User: How does this starting nanobody sit on its target, a ribosomal protein from the Patescibacteria group?

Target: MKPKAKKAVKKKVTPKTKVRSKKYQEARKKVDRKRLYSLPEAIKLAQETSISKFNGSIEVHLVVKETGLKGGIKFPHPTGKQTKIAIANEALLKKIEQGKIDFDLLLATPAMMPKLTKYAKILGPKGLMPNPKAGTITDKPEETAKKMAGKTQFKTEVKAPLIHLVIGQVNSKPQELEANFKILIETVGINKINKAIITSTMGPGIKVDLTSI

Nanobody: QVQLVESGGGLVQAGGSLRLSCAASGNIFSYKAMGWYRQTPGSQRELVATIRLGDTNFAGNTNYVDSVKGRFTISGDNAKNTVYLQMSSLKPEDTAVYYCNLRGKPNEDGDPDEYWGQGTQVTVSS

This is the structural model for those sequences.
């Protein structure tokens, strides 16, 4: 009898969960996956394909040419997103110890930093440790917080040339969303952008024709 | 890979309250949003509430279907990697299996990944 050769076990591709709500499926049918939409069309469609009667966020996802892009942007119209900036003090350290982390940025004085190092295991993996390169270690944390609250920060993902940003809400005036979108494109630089996708929070993505702006 | 586990369902009288929990295993903050859906027999899953995810925390942008506004509150606990649905003033029409959902960011084709829990039964008696 021939010895049976060991069957090489190829690593199986993990099946993705494909359960989608009926509302999402209906919204998805309104979007031609291969079509680029003009900016006004894309915004209207993103608002129309919002699931249910939610006033969710309108988001932009940019495929850019390189990683490492970052910057600040001042939108002409409110986006409905507020960056939650916390200043380290004894009360906040107690909340951090309890695992109550409800902020997006943490500012600290140099004097507070030794106390924060005790929480590096909690804050470090979340990218929340203050550091000099980011300007989050500051002698004037209140002034620094005010300056940072005036702009929306964008950056690429660490491993991918993708930028994600909220530009408004589903019930925002379309012209406000268009203005915010245009400022985003201008700030990033249209020559650095390969593709732009507009979506509502739970809705399908809609590809934008950047030549139409 | 993310797993979602709901808990906190049960039987409650009309007018009562329940808090649903959805504990996530894995990194949820690379995703776009979490939500609660509900489903009655013979119907499709219905979106109830959403909360946006930030880069490292729950962003706090919340939305609700009109039928639950003022009665339900969605919230997150970063430390426990858990989203909650606080339900008050419950009505018989709120009876359903409640599902936790995690929605990914769109890929180049606009089709985000999506994950579901197994569901938790909520029954509201009159």
């Amino acid at each position: 009898m021939k010895p049976k050769a060991k069957k090489a076990v190829k690593k199986k591709v993990t099946p993705k969960t494909k359960v989608r709500s009926k509302k999402y499926q209906e919204a998805r049918k309104k979007v031609d996956r291969k079509r680029l939409y003009s900016l006004p069309e894309a915004i209207k469609l993103a608002q129309e394909t919002s699931i249910s009667k939610f006033n969710g966020s309108i988001e932009v996802h940019l495929v850019v040419k390189e990683t490492g892009l970052k910057g600040g942007i001042k939108f002409p119209h409110p986006t409905g997103k507020q960056t939650k900036i916390a200043i380290a003090n004894e009360a906040l350290l107690k909340k951090i110890e309890q695992g109550k982390i409800d902020f997006d940025l943490l500012l600290a004085t140099p004097a507070m930093m030794p106390k924060l190092t005790k929480y590096a295991k909690i804050l470090g993996p979340k990218g929340l440790m203050p550091n000099p390169k980011a300007g989050t270690i500051t002698d004037k944390p209140e002034e620094t917080a005010k300056k940072m609250a005036g702009k929306t920060q964008f950056k690429t993902e660490v491993k991918a040339p993708l930028i994600h940003l909220v530009i408004g809400q589903v019930n925002s005036k379309p012209q406000e969303l268009e203005a915010n979108f245009k400022i985003l494109i201008e700030t990033v630089g249209i020559n650095k952008i390969n593709k732009a996708i507009i979506t509502s929070t739970m809705g399908p993505g809609i590809k934008v024709d950047l030549t139409s702006i | 890979q993310v797993q979602l586990v709901e808990s906190g369902g049960g039987l409650v009288q009309a007018g009562g309250s329940l808090r649903l929990s959805c504990a996530a295993s894995g990194n949820i903050f690379s995703y776009k949003a979490m939500g609660w859906y509900r489903q009655t027999p013979g119907s499709q899953r219905e979106l109830v509430a959403t909360i946006r995810l930030g880069d490292t925390n729950f962003a706090g942008n919340t939305n609700y279907v009109d039928s639950v506004k003022g009665r339900f509150t969605i919230s997150g606990d970063n430390a426990k990697n858990t989203v909650y649905l606080q339900m008050s003033s419950l009505k018989p029409e709120d009876t359903a299996v409640y599902y936790c959902n995690l929605r990914g960011k769109p890929n180049e084709d606009g089709d985000p990944d999506e994950y579901w829990g197994q569901g938790t039964q909520v029954t509201v008696s009159s």

Expert: Structures and outcomes here are all computed, with each change judged from a predicted interface and nothing measured. Numbering runs sequentially along each chain, without an antibody scheme.

The binder's CDR3 loop makes most of the contacts, pairing its acidic residues with target Lys16, Arg20, Arg28, Arg33, Lys195 and Lys207. Binder Thr50 and Arg103 rest against target Met202, while framework residues Leu47 and Asn63 cover target Phe54.

User: What does D55H+N107L+P112L do?

Expert: Binder Asp55 and Asn107 only graze target Lys155 and Ile197, respectively, and the Pro112 backbone hydrogen-bonds to target Arg20. The variant is predicted to weaken binding. No reliable pose emerges, so the cause is unclear.

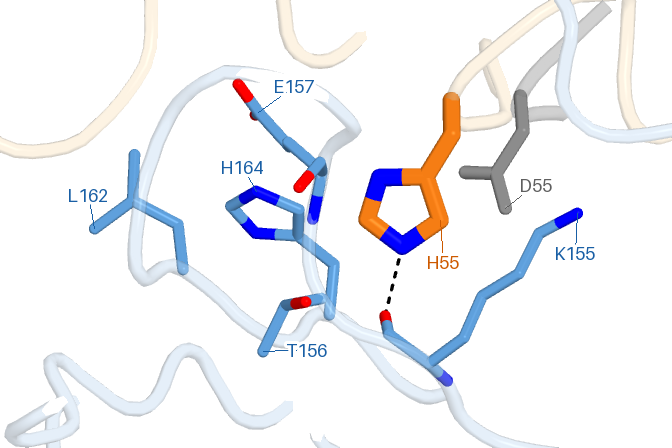
D55H near target Lys155, Glu157 and His164, with the old side chain gray, the new one orange and target residues blue. Here and below, any dashes link polar atoms that lie close in one sampled model; the description keeps to bonds found in a majority of the models.

User: And N101Y+P106F?

Expert: Binder Asn101 brushes target Met202, and Pro106 lies against target His61. Predicted affinity falls. The larger rings may be hard to accommodate in this design, but the placement is too uncertain to tell.

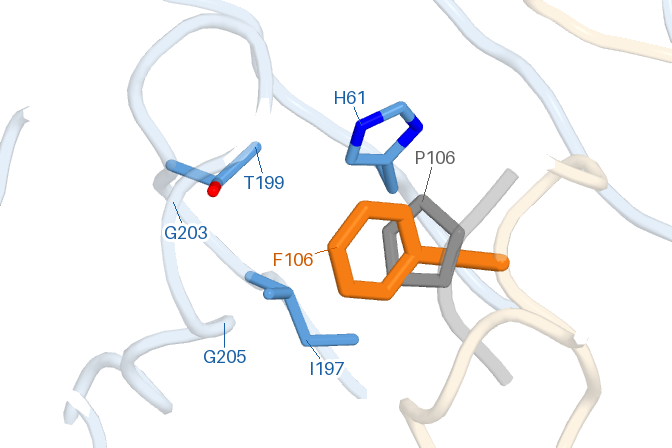
P106F beside target His61, Ile197 and Thr199.

User: What about R52H+N101K+D109T?

Expert: Besides Asn101, this replaces binder Arg52 and Asp109, which form salt bridges with target Glu59 and Lys207, respectively. It is expected to be a weaker binder. There is no dependable pose, though losing those charge pairs is a plausible cost.

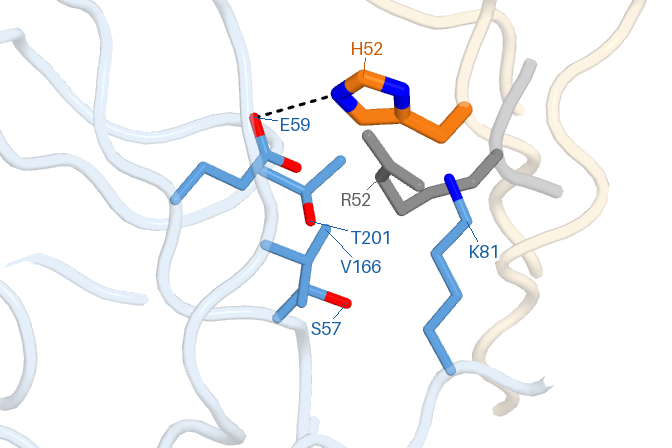
R52H among target Glu59, Lys81 and Val166.

User: How does N101Y+R103K+G110W+D111Y fare?

Expert: Binder Arg103 touches target Tyr24 and hydrogen-bonds to the backbone of target Met202, which Asn101 skims. Gly110 bonds backbone to backbone with target Gly205, and Asp111 pairs with target Arg28 and Arg33. The set is predicted to be harmful. Its pose is unresolved, but tryptophan could crowd the close backbone approach, and tyrosine lacks aspartate's charge.

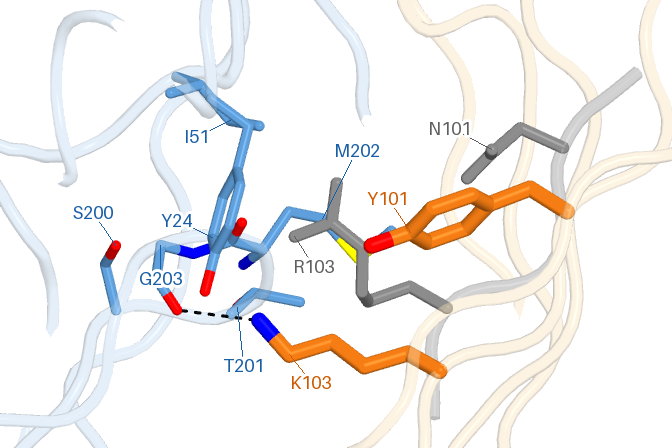
R103K and N101Y near target Tyr24 and Met202.

User: What happens with R103S+K105A+D111N?

Expert: Binder Arg103 and Asp111 hold the contacts just described, and Lys105 leans on target His164. This is predicted to destabilize the complex. With no trustworthy pose, one can only suspect that the shorter or uncharged replacements give up useful contacts.

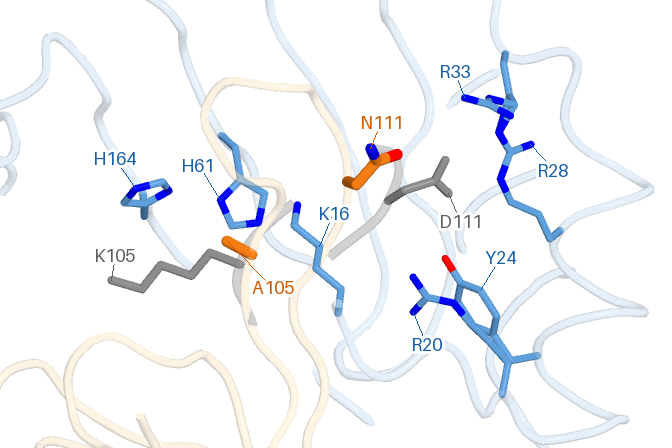
D111N and K105A, overlaid on the earlier design's pose, with target Arg28, Arg33 and His164.

User: And M34L+G35N+D111Y+P112L?

Expert: Binder Met34 and Gly35 hardly reach target Met202, while Asp111 and Pro112 engage the target's arginines. Predicted affinity drops, again without a clear pose. Every variant removing the charge at 111 has lost ground, although always alongside other changes.

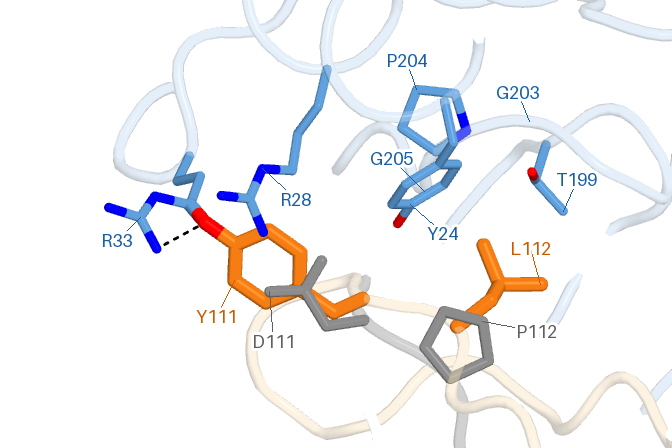
D111Y and P112L near target Tyr24, Arg28 and Arg33.

User: What does F58Y+K105R+P112S do?

Expert: Binder Phe58 has no consistent contact, Lys105 meets target His164, and Pro112 bonds to target Arg20. The variant is predicted to strengthen binding greatly and becomes the current lead.

Binder Arg105 forms a salt bridge with target Glu157 and a hydrogen bond to target His164. The Ser112 backbone bonds to both Arg20 and Tyr24 of the target, while Tyr58 makes no lasting contact. Arginine's broad charged tip and a more flexible backbone at 112 may both help, but their effects are not separated.

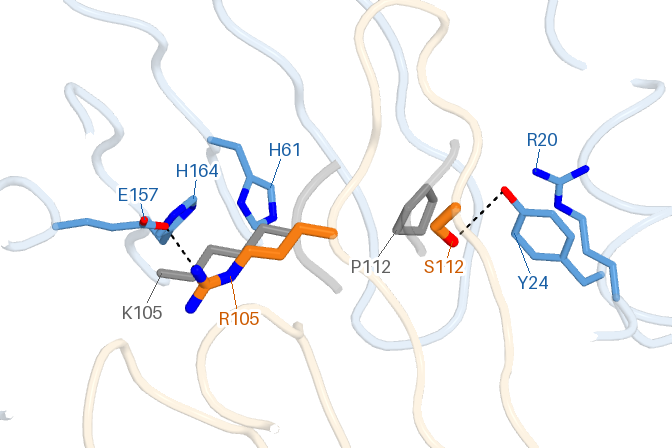
K105R and P112S with target Glu157, His164, Arg20 and Tyr24.

User: From there, what about S112L+Y115F?

Expert: Binder Ser112 makes those backbone bonds, and Tyr115 rests on target Lys18. Predicted affinity falls sharply. The binder shifts, Leu112 loses the bonds, and Phe115 has no steady partner. Leucine may be too bulky for this turn of the loop.

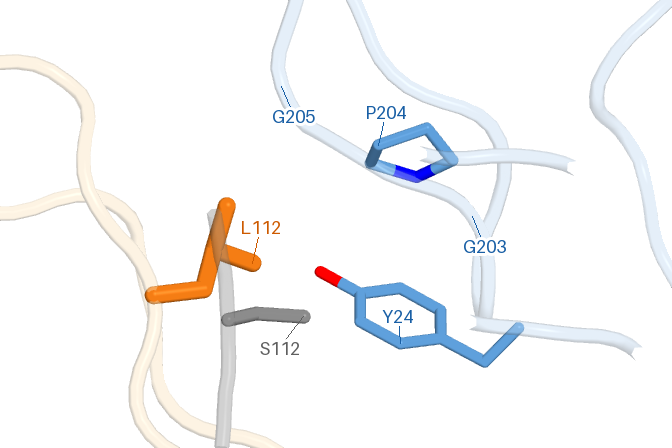
S112L near target Tyr24, Gly203, Pro204 and Gly205.

User: And D55Q+R103E+G110D+D113N?

Expert: Binder Asp55 sits near the similarly charged target Glu157. Arg103 holds target Tyr24 and Met202, Gly110 bonds to target Gly205, and Asp113 pairs with target Lys18 and Arg20. This is expected to be a much weaker binder. No credible pose remains, and disrupting CDR3 probably outweighs any relief of repulsion at 55.

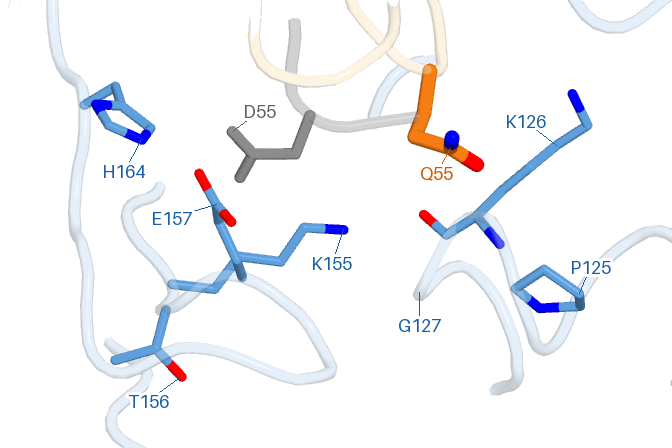
D55Q, overlaid on the earlier design's pose, near target Lys155 and Glu157.

User: How about T56E+E114D?

Expert: Binder Thr56 touches target Lys126 and bonds to its backbone, and Glu114 hydrogen-bonds to target Ser21. The pair is predicted to weaken binding. Glu56 only skims the lysine, and Asp114 still touches target Arg20 but loses Ser21, probably because it is too short.

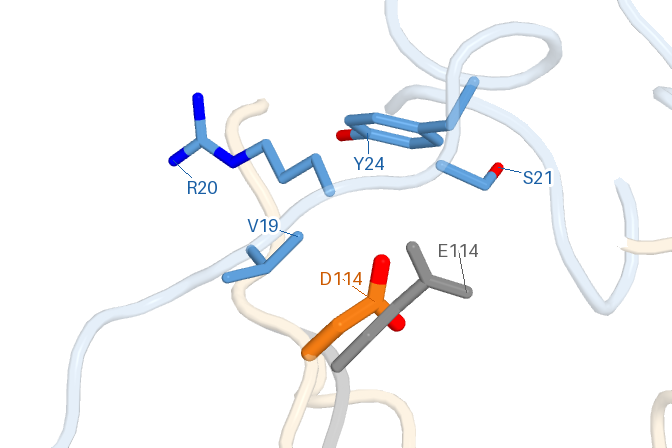
E114D beside target Arg20 and Ser21.

User: What does P106E+E114L do?

Expert: Binder Pro106 sits on target His61 and Ile197, and Glu114 bonds to target Ser21. The changes are predicted to be very harmful. In a shifted pose, Glu106 bonds to target His61 but approaches target Glu59, which likely repels it. Leu114 has no polar side chain to offer the serine.

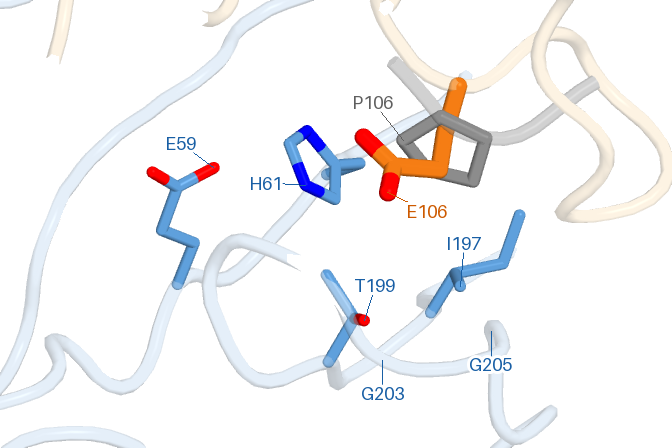
P106E near target Glu59, His61 and Thr199.

User: And K32R+R103L?

Expert: Binder Lys32 hydrogen-bonds to target Thr199 and the backbone of target Ser200 and Thr201, while Arg103 spans target Tyr24 and Met202. Predicted affinity declines.

Arg32 keeps its predecessor's bonds and adds one to target Gly203. Leu103 still touches the methionine but loses the backbone bond and the tyrosine, and binder Arg52 loses its salt bridge. Those losses seem the likelier cause.

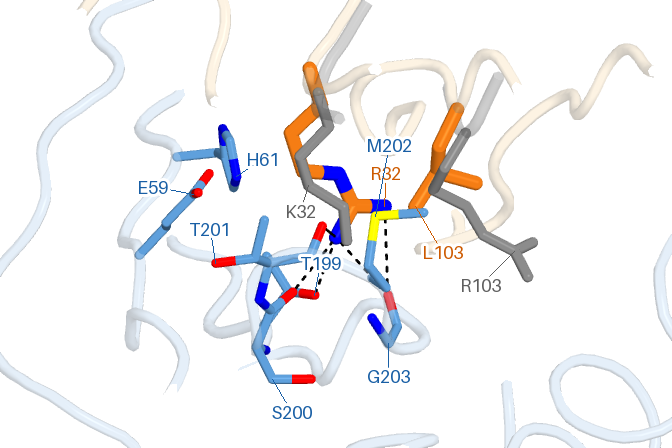
K32R and R103L along target Thr199 to Gly203.

User: What about A59Y+N107T+S112A+Y115S?

Expert: The binder's Ala59 backbone bonds to target Lys81, and Asn107 grazes target Ile197. Ser112 bonds to target Arg20 and Tyr24, and Tyr115 touches target Lys18. The set is predicted to destabilize the complex considerably. Tyr59 and Ser115 find no steady partners, Thr107 stays marginal, and Ala112 retains only Arg20. Several small losses probably add up.

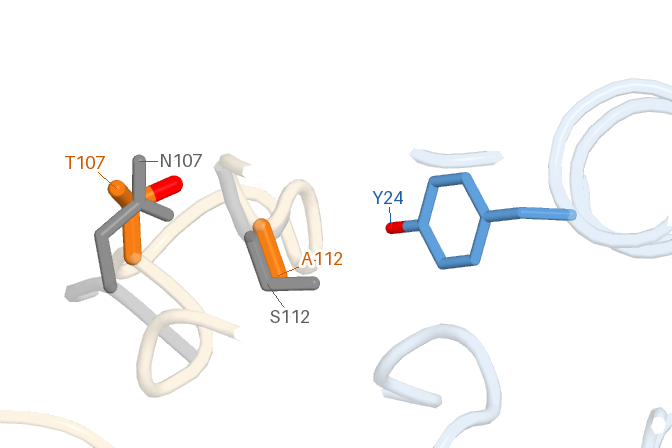
S112A and N107T, shown with target Tyr24.

User: How does K32R+G54L fare?

Expert: Binder Lys32 bonds along target Thr199 to Thr201, and Gly54 has no regular contact. This is expected to be a stronger binder, and it becomes the current lead.

Arg32 again reaches target Gly203, this time with binder Arg103 intact. Leu54 settles against target His164, although binder Arg105 loses its hydrogen bond there. Leucine plausibly supplies packing that glycine cannot, but neither change is tried alone.

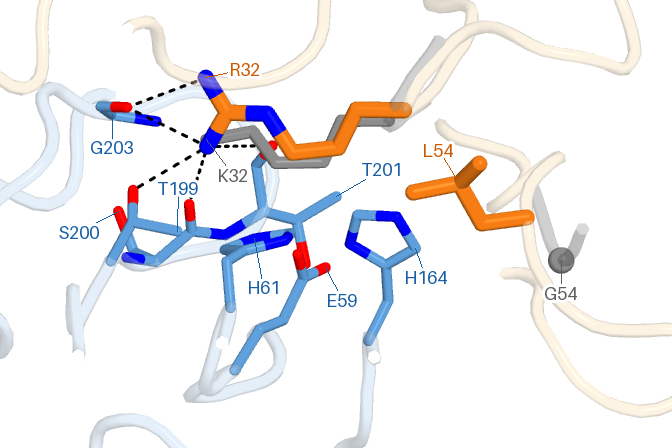
K32R and G54L with target His61, His164, Thr201 and Gly203.

User: And R52E+G110D+D111E?

Expert: Binder Arg52 pairs with target Glu59, Gly110 bonds to target Gly205, and Asp111 pairs with target Arg20, Arg28 and Arg33. Predicted affinity falls steeply.

The pose moves. Glu111 keeps the arginines, Asp110 gains salt bridges to target Lys195 and Lys207, and Glu52 bonds to target Ser57 and Thr201. These apparently cannot make up for the lost Glu59 pairing and Gly205 backbone bond.

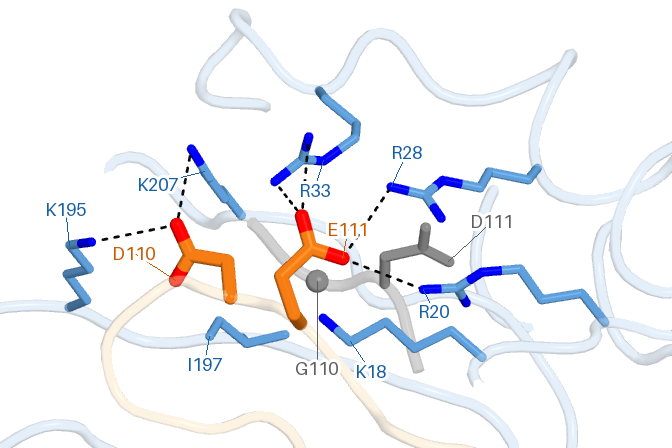
G110D and D111E among target Arg20, Arg28, Arg33, Lys195 and Lys207.

User: What does M34A+T56I+N101Y+P106F do?

Expert: Binder Met34 has no stable contact, and Thr56 bonds to target Phe103 while touching target Lys126 and Leu128. Asn101 brushes target Met202, and Pro106 sits on target His61 and Ile197. The variant is predicted to strengthen binding and takes over as the current lead.

The binder repositions, putting Ile56 against target Gln153, Phe154 and Lys155. Tyr101 rests on target Met202, which Ala34 just reaches, and Phe106 extends its coverage to target Thr199 and Gly205. Broader nonpolar packing may offset some hydrogen bonds lost by binder Arg32. N101Y+P106F lowers predicted affinity in the starting design, so these rings seem to depend on the surrounding changes.

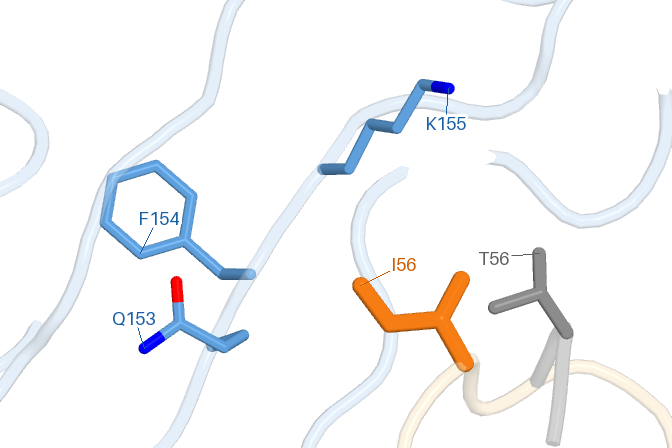
T56I, with the old binder overlaid on the new pose, beside target Gln153, Phe154 and Lys155.

User: And L54H+D55S+Y101L+D109F?

Expert: Binder Leu54 touches target His164, which Asp55 grazes. Tyr101 rests on target Met202, and Asp109 pairs with target Lys34. The combination is predicted to be harmful.

His54 gains hydrogen bonds to target Glu157 and His164, Ser55 loses contact, and Leu101 keeps the methionine. Phe109 lies against target Arg33 and Lys34 but cannot form a salt bridge, which may be part of the cost.

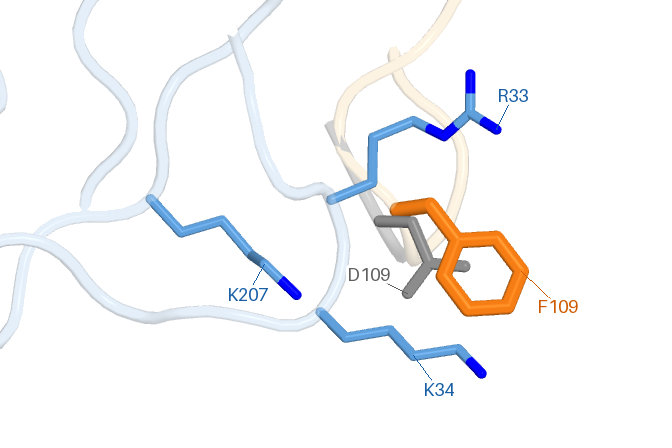
D109F near target Arg33, Lys34 and Lys207.

User: Which design comes out best overall?

Expert: The one carrying F58Y+K105R+P112S, K32R+G54L and M34A+T56I+N101Y+P106F. Its modelled interface is confident and its predicted binding is far stronger than the starting design's.

Final sequence: QVQLVESGGGLVQAGGSLRLSCAASGNIFSYRAAGWYRQTPGSQRELVATIRLLDINYAGNTNYVDSVKGRFTISGDNAKNTVYLQMSSLKPEDTAVYYCYLRGRFNEDGDSDEYWGQGTQVTVSS

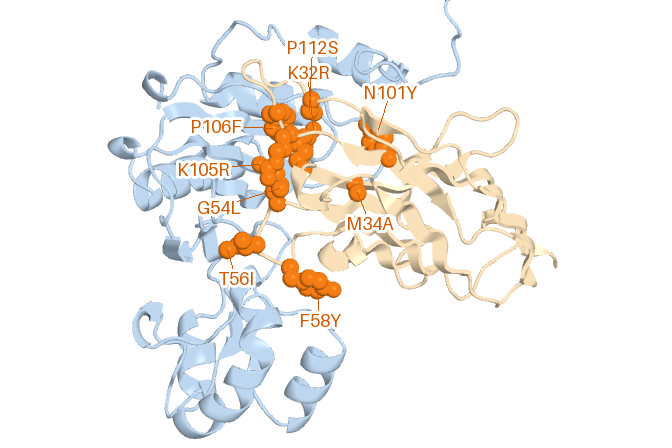
The whole final complex, with the target pale blue, the binder pale orange and side chains that differ from the start as orange spheres.

User: So what does this target want from a binder?

Expert: The predictions favor close packing around target Met202, supplied by binder Ala33, Leu47, Thr50, Tyr101 and Arg103. They also favor nonpolar side chains at binder 54, 56 and 106, facing target His164, Phe154 and Ile197, respectively.

Around that packing, they favor binder arginines at 52 and 105 for target Glu59 and Glu157, and at 32 and 103 for hydrogen bonds to the target backbone. Acids at binder 108, 109 and 111 suit the target's lysines and arginines. Glycine at 110 allows a close backbone contact, and glutamate at 114 reaches target Ser21.

They argue against replacing binder Arg52, Arg103 or Gly110, removing the charge at 109 or 111, and placing an acid at 106 or leucine at 112. Since every variant combines changes, these preferences are inferences, and whether any design really binds is unknown.